The starting design is a 70-residue minibinder against a MarR transcriptional regulator from Bacilli.

Target sequence: MMHQNLELLYSVNQYTQTVMNQWSASFPHRISISALLVLGELKTKGPLKQVTLANFLKVTPGAMTNIATMIVKENYAQRIYDDKDRRITRLAITEQGLELLKEARATEAKINTNLLNVLSSKEKETFLSLFHKISEQ

Starting sequence: SSFLRAVYFLSRKSLRALVAALQALIDERAASPDDARRKKREARRLYRDGRNDPEARQRFLDFYEEVRSQ

Here is the predicted structure of the unmutated complex.
Amino acid sequence: MMHQNLELLYSVNQYTQTVMNQWSASFPHRISISALLVLGELKTKGPLKQVTLANFLKVTPGAMTNIATMIVKENYAQRIYDDKDRRITRLAITEQGLELLKEARATEAKINTNLLNVLSSKEKETFLSLFHKISEQ
Amino acid sequence: SSFLRAVYFLSRKSLRALVAALQALIDERAASPDDARRKKREARRLYRDGRNDPEARQRFLDFYEEVRSQ
Repeated sequence: MMHQNLELLYSVNQYTQTVMNQWSASFPHRISISALLVLGELKTKGPLKQVTLANFLKVTPGAMTNIATMIVKENYAQRIYDDKDRRITRLAITEQGLELLKEARATEAKINTNLLNVLSSKEKETFLSLFHKISEQ
Repeated sequence: SSFLRAVYFLSRKSLRALVAALQALIDERAASPDDARRKKREARRLYRDGRNDPEARQRFLDFYEEVRSQ
């Protein structure tokens, strides 16, 4: 029983490694998955403060600053300042960032198809349900 | 995006659980307290690197398997 849980845990981690490796091979842009998740959150929620995004990703403020600097430099996002208090800044996704997310969605669909083709439809449904259950807490 | 989000968070959480399991295995199998401390330091270093770098994560997983198979 303890060995079964560790074996499952190792296998789950190996699976995520496989997905991330296929992602890097298939997605032609030099951008981290964490940066893509930031852009996705900005698309869904609109402009957000960096502290909100750091909490969402479960990363340090320093790591979030590095992500923000890169996506702004690449023009996937831009900084928006409050008119009344310029110390308040938010990140907002650009049209170029939205275009990148569209391409990312297409790549994700290809990876999902390739990785899951060995499973029956029932097995896919069970796998995805279990995968989401253990990934969300 | 739901899939990549799940992969991102599951990767980080499972790695954190694996480093805890690895430290327990090291305590169980180390030849001496000094050997245990050395291996735990290496485990923490590889874990820290592996959170943000897939190549570094593979080195952590390889080290985990090395200790487990002893």

The binder's helix 1 makes most of the interface. Its Phe3, Leu4, Val7, Tyr8 and Leu10 lie against a largely hydrophobic target surface that includes Val19, Trp23, Leu57 and Phe131. Helix 3 adds contacts around the target's Tyr10 and Gln17. All structures and binding outcomes here come from computation, not measurement. Each mutant is built on, and compared with, the best design so far, called the incumbent.

## Mutant 1: S11N, P54H, R57T

With S11N in helix 1 and P54H and R57T in helix 3, the modelled interface deteriorates. The binder's Asn11 trades a backbone hydrogen bond with target Asn13 for a bond to Thr16, and His54 newly reaches target Met20 and Ser24. Thr57, much shorter than arginine, loses hydrogen bonds to the target's Thr16 and Gln17. That loss may outweigh the gains, and the starting design stays.

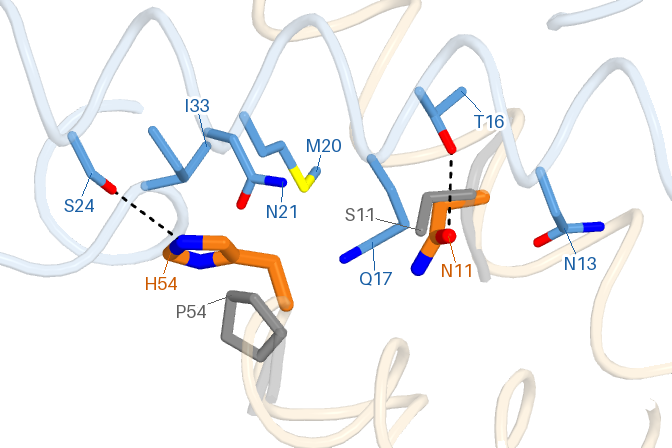
S11N and P54H near target Thr16, Gln17, Met20 and Ser24, with old side chains gray, new ones orange and target residues blue. Dashes in these pictures mark polar contacts in a single prediction; the discussion ignores those that don't recur across predictions.

## Mutant 2: V7W, L18W

The predicted effect of V7W and L18W, both in helix 1, is strongly negative. In the incumbent, Val7 fits against target Thr16, Val19 and Met20, and Leu18 against Leu9, Tyr10 and Asn13. The mutant cannot be placed reliably on the target, perhaps because one or both sites lack room for tryptophan.

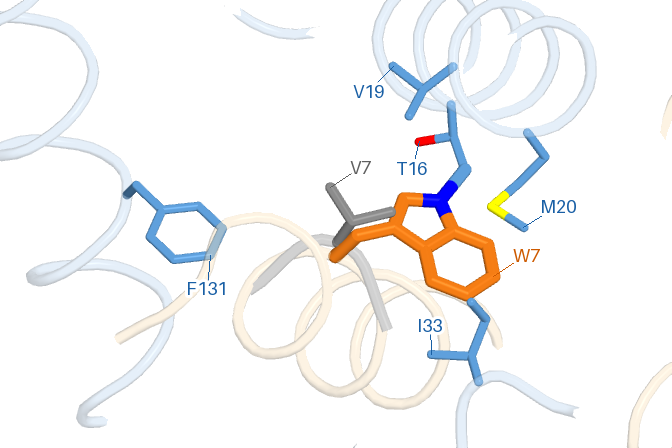
V7W with target Thr16, Val19 and Met20.

## Mutant 3: F3Y, L10Y

F3Y and L10Y make the modelled interface deteriorate sharply, leaving no dependable binding mode. On helix 1, Phe3 normally rests on the target's Val19, Glu108 and Asn112, and Leu10 on its Val12, Thr16 and Phe131. Burying a hydroxyl without a partner is costly, and position 10 also gains bulk; either could be responsible.

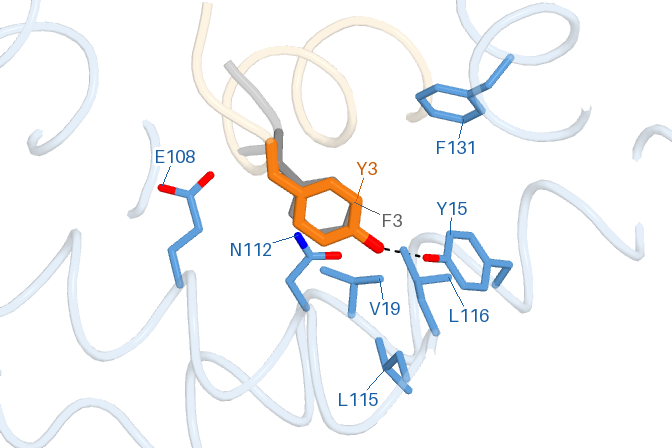
F3Y among target Val19, Glu108, Asn112 and Phe131.

## Mutant 4: S2P, L4E

For S2P and L4E, at the start of helix 1, the predicted effect is very negative, and the binder's position becomes uncertain. Its Ser2 only grazes the target, but Leu4 lies against target Trp23 and Glu108. Glutamate would bring a negative charge to an aromatic ring and another acid, a plausible cause, though proline may also disturb the helix.

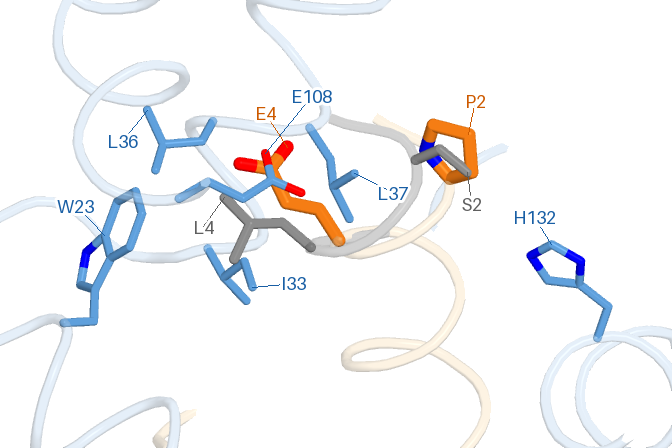
L4E and S2P with target Trp23, Ile33 and Glu108.

## Mutant 5: V7I, Y64V

Combining V7I in helix 1 with Y64V in helix 3 improves the modelled interface. The binder's Ile7 keeps target Val19 and Met20 and exchanges Thr16 for Tyr15, while the smaller Val64 still meets target Tyr10. Binder Leu4 also reaches target Ile33, and the backbone bond with target Asn13 shifts from Ser11 to Ser14 and Leu15. One extra carbon may fill the hydrophobic site better, although neither change is tested alone. Both carry forward into the new incumbent.

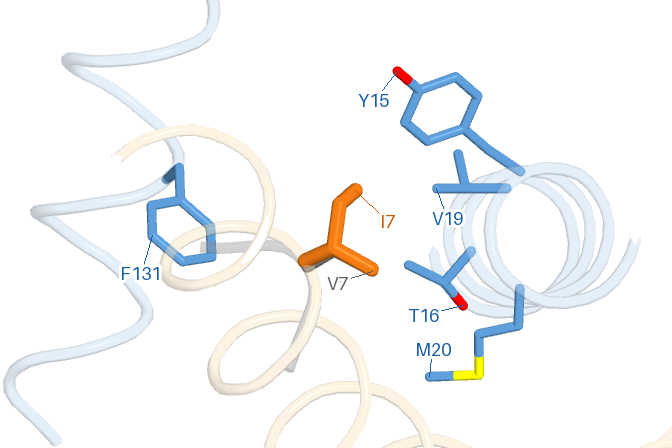
V7I with target Tyr15, Thr16, Val19 and Met20.

## Mutant 6: S11R, P54N

S11R and P54N have a positive predicted effect. Where Ser11 simply touched target Thr16, Arg11 hydrogen-bonds to its side chain and backbone and to Gln17, while lying along Met20. Arginine's long stem and polar tip seem suited to this mixed surface.

On helix 3, Asn54 keeps the backbone bond to target Gln17 and adds a bond to Asn21. The binder's Arg57 lets go of target Thr16, but Gln58 gains a bond to target Gln17 and Arg68 a salt bridge with target Glu7. This mutant becomes the incumbent.

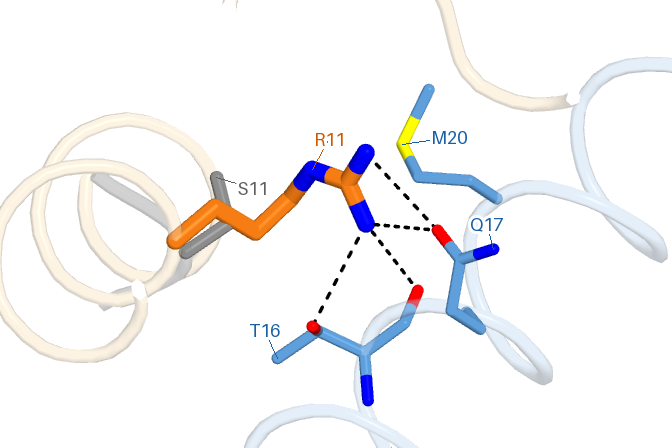
S11R with target Thr16, Gln17 and Met20.

## Mutant 7: A6R, S14V

The modelled interface deteriorates badly with A6R and S14V, both on helix 1. Arg6 keeps alanine's contact with target Phe131 and adds a hydrogen bond to His132. Val14 nestles against target Leu9, Val12 and Asn13 but loses serine's hydrogen bonds to Asn13. Binder Arg11 also loses its bonds to target Thr16, so the new packing may come at the expense of the polar network.

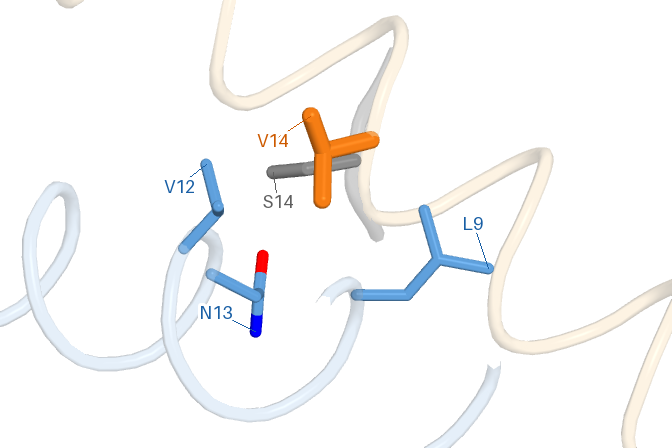
S14V with target Leu9, Val12 and Asn13.

## Mutant 8: A6R, R57F

Pairing A6R with R57F gives a strongly negative predicted effect. Arg6 touches only target Phe131, as alanine did. On helix 3, Phe57 covers the target's Asn13 as well as Gln17, but binder Arg11 loses its bonds to Thr16 and its contact with Met20. A rigid ring among these amides may crowd the arginine.

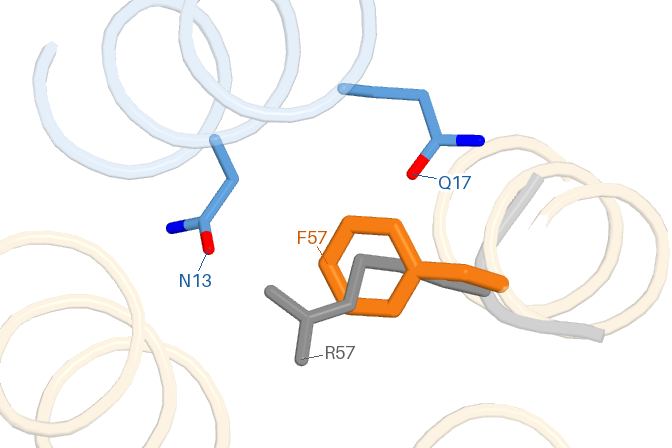
R57F with target Asn13 and Gln17.

## Mutant 9: A6R, L15R

When A6R comes with L15R, the modelled interface deteriorates greatly. Arg6 now reaches the target's His132, hydrogen-bonds to Ser135 and forms a salt bridge with Glu136. Further along helix 1, Arg15 only brushes target Asn13, like the leucine before it. However, binder Tyr8 loses its bond to the backbone of target Leu57, and Arg11 its bonds to Thr16, suggesting that the helix sits less well overall.

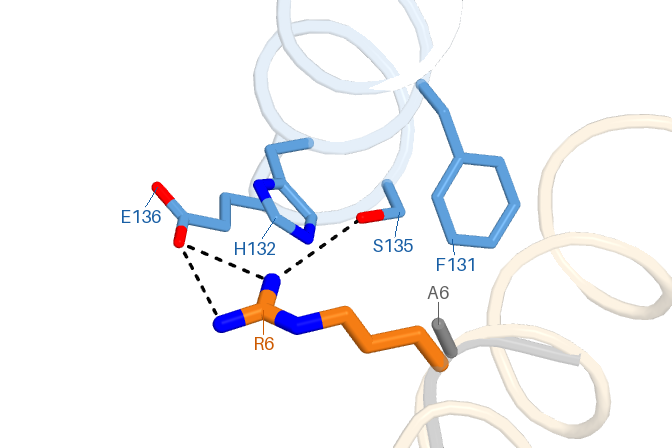
A6R with target Phe131, His132, Ser135 and Glu136.

## Mutant 10: L15R, A17E

L15R and A17E produce a large negative predicted effect. Direct contacts hardly differ: Arg15 stays marginal, and Glu17 rests on target Leu9 as alanine did. Elsewhere on helix 1, Arg11 again loses its bonds to target Thr16, and Arg12 slips off target Lys58. Both mutants with L15R fare poorly, which casts suspicion on it, but its own contacts offer no explanation.

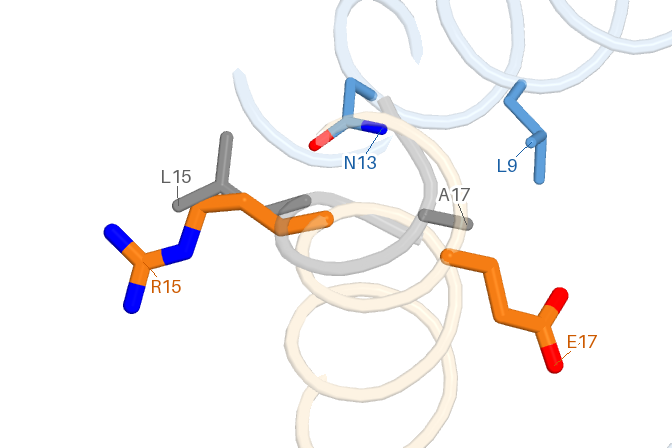
A17E and L15R with target Leu9 and Asn13.

## Mutant 11: R5E, L18D, E65D

With R5E and L18D in helix 1 and E65D in helix 3, the modelled interface deteriorates severely. Glu5 still touches target Phe56, but the charge reversal removes a salt bridge with target Glu41. Asp18 keeps target Leu9 and bonds to Asn13, yet gives up leucine's contacts with Leu6 and Tyr10. Asp65 stays on target Tyr10. The lost salt bridge and hydrophobic cover are both plausible causes.

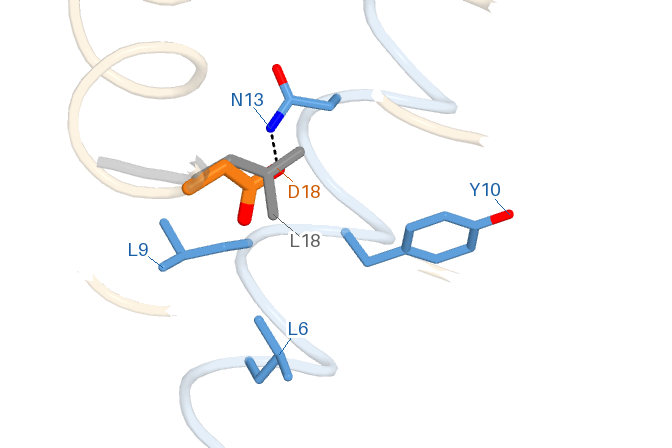
L18D with target Leu6, Leu9, Tyr10 and Asn13.

## Mutant 12: S14P, L61V, V64M

The predicted effect of S14P, L61V and V64M is heavily negative, and no trustworthy arrangement of the complex emerges. Proline in the middle of helix 1 probably distorts it, and removes the hydroxyl that Ser14 offers target Asn13. On helix 3, valine shortens Leu61, which spans target Tyr10, Asn13, Gln14 and Gln17, while methionine lengthens Val64 beside Tyr10. Their separate effects are unknown.

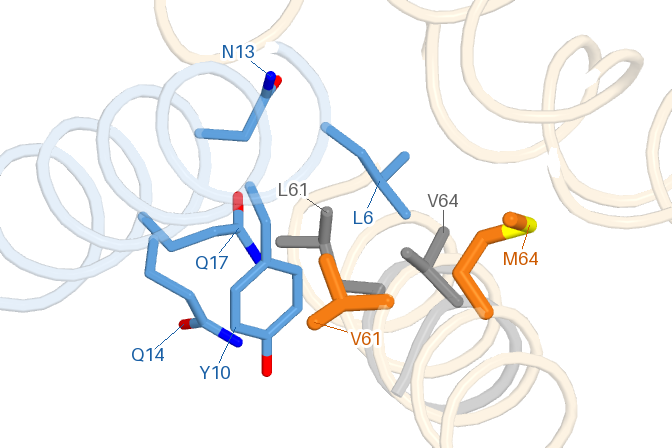
L61V and V64M, with the mutant laid onto the incumbent's pose, near target Tyr10, Asn13, Gln14 and Gln17.

## Mutant 13: L22V, L25N

After L22V and L25N, the predicted effect is about neutral. At the far end of helix 1, position 22 barely reaches target Leu6 as either residue, and position 25 moves from target His3 to Leu6. This edge of the interface appears tolerant. The incumbent stays.

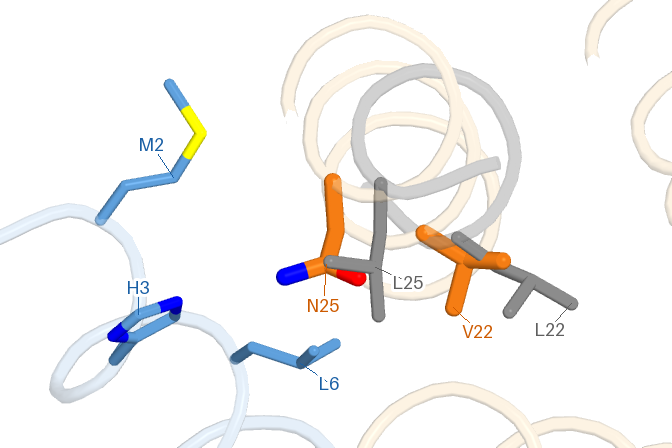
L25N and L22V with target Met2, His3 and Leu6.

## Mutant 14: S1D, R68E

S1D and R68E cause the modelled interface to deteriorate. The binder's first residue loses its faint contact with target Glu108. On helix 3, Arg68 lay against target Leu6 and formed a salt bridge with Glu7, whereas Glu68 only skims Met2 and His3. Both changes put acids near target acids, so repulsion is a reasonable inference. Binder Arg11 also loses its bonds to target Thr16.

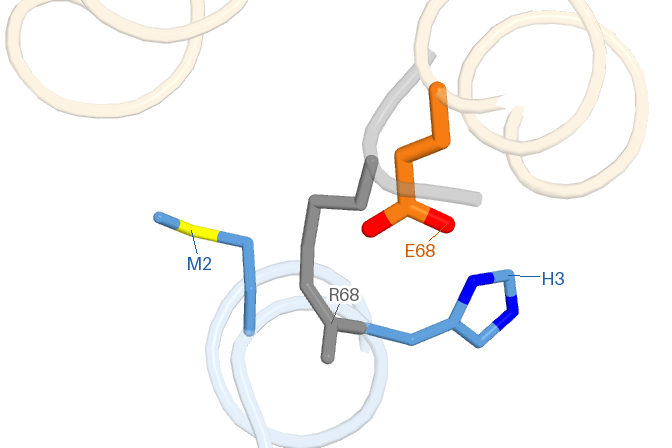
R68E near target Met2 and His3, with the old binder laid onto the new pose.

## Mutant 15: A6R, A17E, A24E

With A6R, A17E and A24E, all in helix 1, the modelled interface improves. Arg6 lies along the target's Phe131, His132 and Ser135, hydrogen-bonding to the His132 backbone and to Ser135. Glu17 stays on target Leu9, and Glu24 meets target Met2 where alanine hardly reached His3. The binder's Ile7, Phe9 and Leu10 gain contacts with target Phe131, Gln137 and Ser135 respectively.

A6R and A17E both appeared in much poorer mutants, so their value seems to depend on the accompanying changes. Here binder Arg11 keeps its bond to the backbone of target Thr16, which those mutants lost. All three changes join the incumbent.

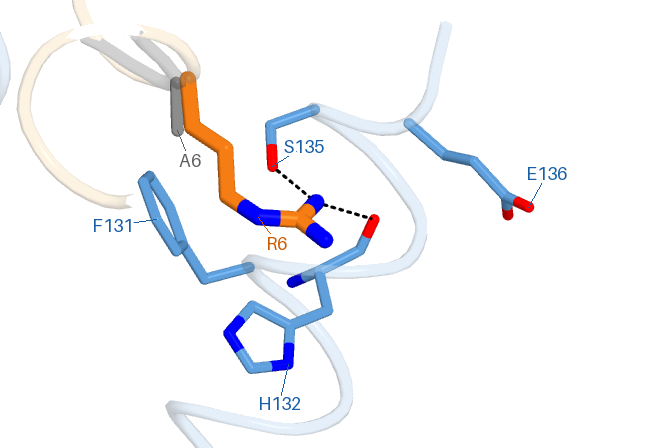
A6R with target Phe131, His132, Ser135 and Glu136.

## Mutant 16: R6F, L61S, E65Q

R6F, L61S and E65Q have a sharply negative predicted effect. Phe6 retains only target Phe131, having no way to make arginine's hydrogen bonds. On helix 3, Ser61 bonds to target Asn13 and Gln14 but abandons leucine's packing on Tyr10 and Gln17, while Gln65 stays on Tyr10. Binder Arg11 also loses its bond to the target's Thr16 backbone. The small polar gains apparently cannot offset these losses.

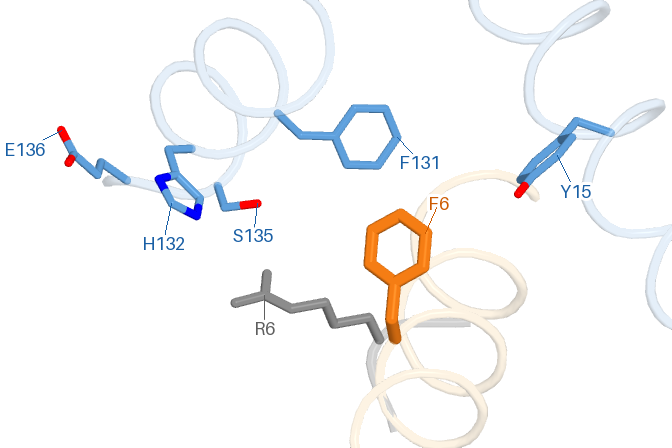
R6F with target Phe131, His132 and Ser135.

## Mutant 17: L4F, S14Q, Q58Y

Under L4F, S14Q and Q58Y, the modelled interface deteriorates substantially. On helix 1, Phe4 extends beyond target Trp23 to Ile33 and Glu108, and Gln14 touches target Val12 but loses the backbone bond with Asn13. On helix 3, Tyr58 moves its hydrogen bond from target Gln17 to Asn21. The binder's Ser1 loses its bond to target Glu108, and Arg12 its bond to Leu57 and its packing on Lys58. The larger side chains may push helix 1 out of place.

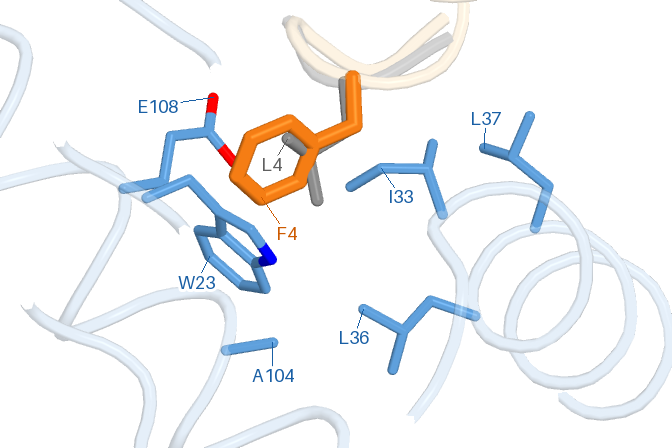
L4F with target Trp23, Ile33 and Glu108.

## The resulting design

Mutant 15 is the best design overall, carrying A6R, V7I, S11R, A17E, A24E, P54N and Y64V. Its modelled interface is confidently placed and greatly improved over the start.

Final sequence: SSFLRRIYFLRRKSLRELVAALQELIDERAASPDDARRKKREARRLYRDGRNDNEARQRFLDFVEEVRSQ

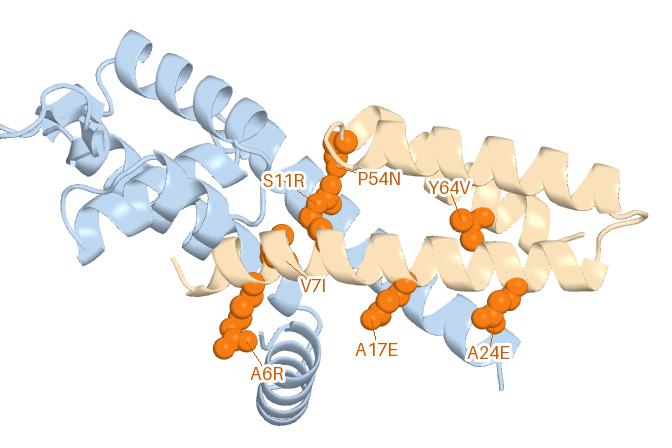
The whole final complex, with the target pale blue, the binder pale orange and side chains that differ from the start as orange spheres.

## What this target wants

The predictions favor a hydrophobic face on the binder's helix 1: Phe3 and Ile7 against target Val19 and Phe131, Leu4 on Trp23, Tyr8 against Ile33, Leu37 and Leu57, Leu10 on Val12 and Phe131, and Leu18 across Leu6, Leu9 and Tyr10. On helix 3, they favor Leu61 over target Tyr10, with valine sufficient at position 64.

Around this face, they favor polar side chains with specific partners. Binder Arg11 reaches target Thr16 and Gln17, and many poorer mutants lose its bonds to Thr16. Binder Asn54 and Gln58 engage target Asn21 and Gln17. Arg6 can bond to target His132 and Ser135, though it accompanies an improvement in only one combination. Position 14 appears to need a small residue, since every mutant replacing its serine fares far worse.

The predictions argue against much bulkier or acidic replacements on the hydrophobic face, proline within helix 1, arginine at position 15, and acids in place of Arg5 or Arg68. Every mutant combines several changes, so these single-position preferences remain inferences. Across the series, new contacts tend not to help when the established ones along helix 1 give way.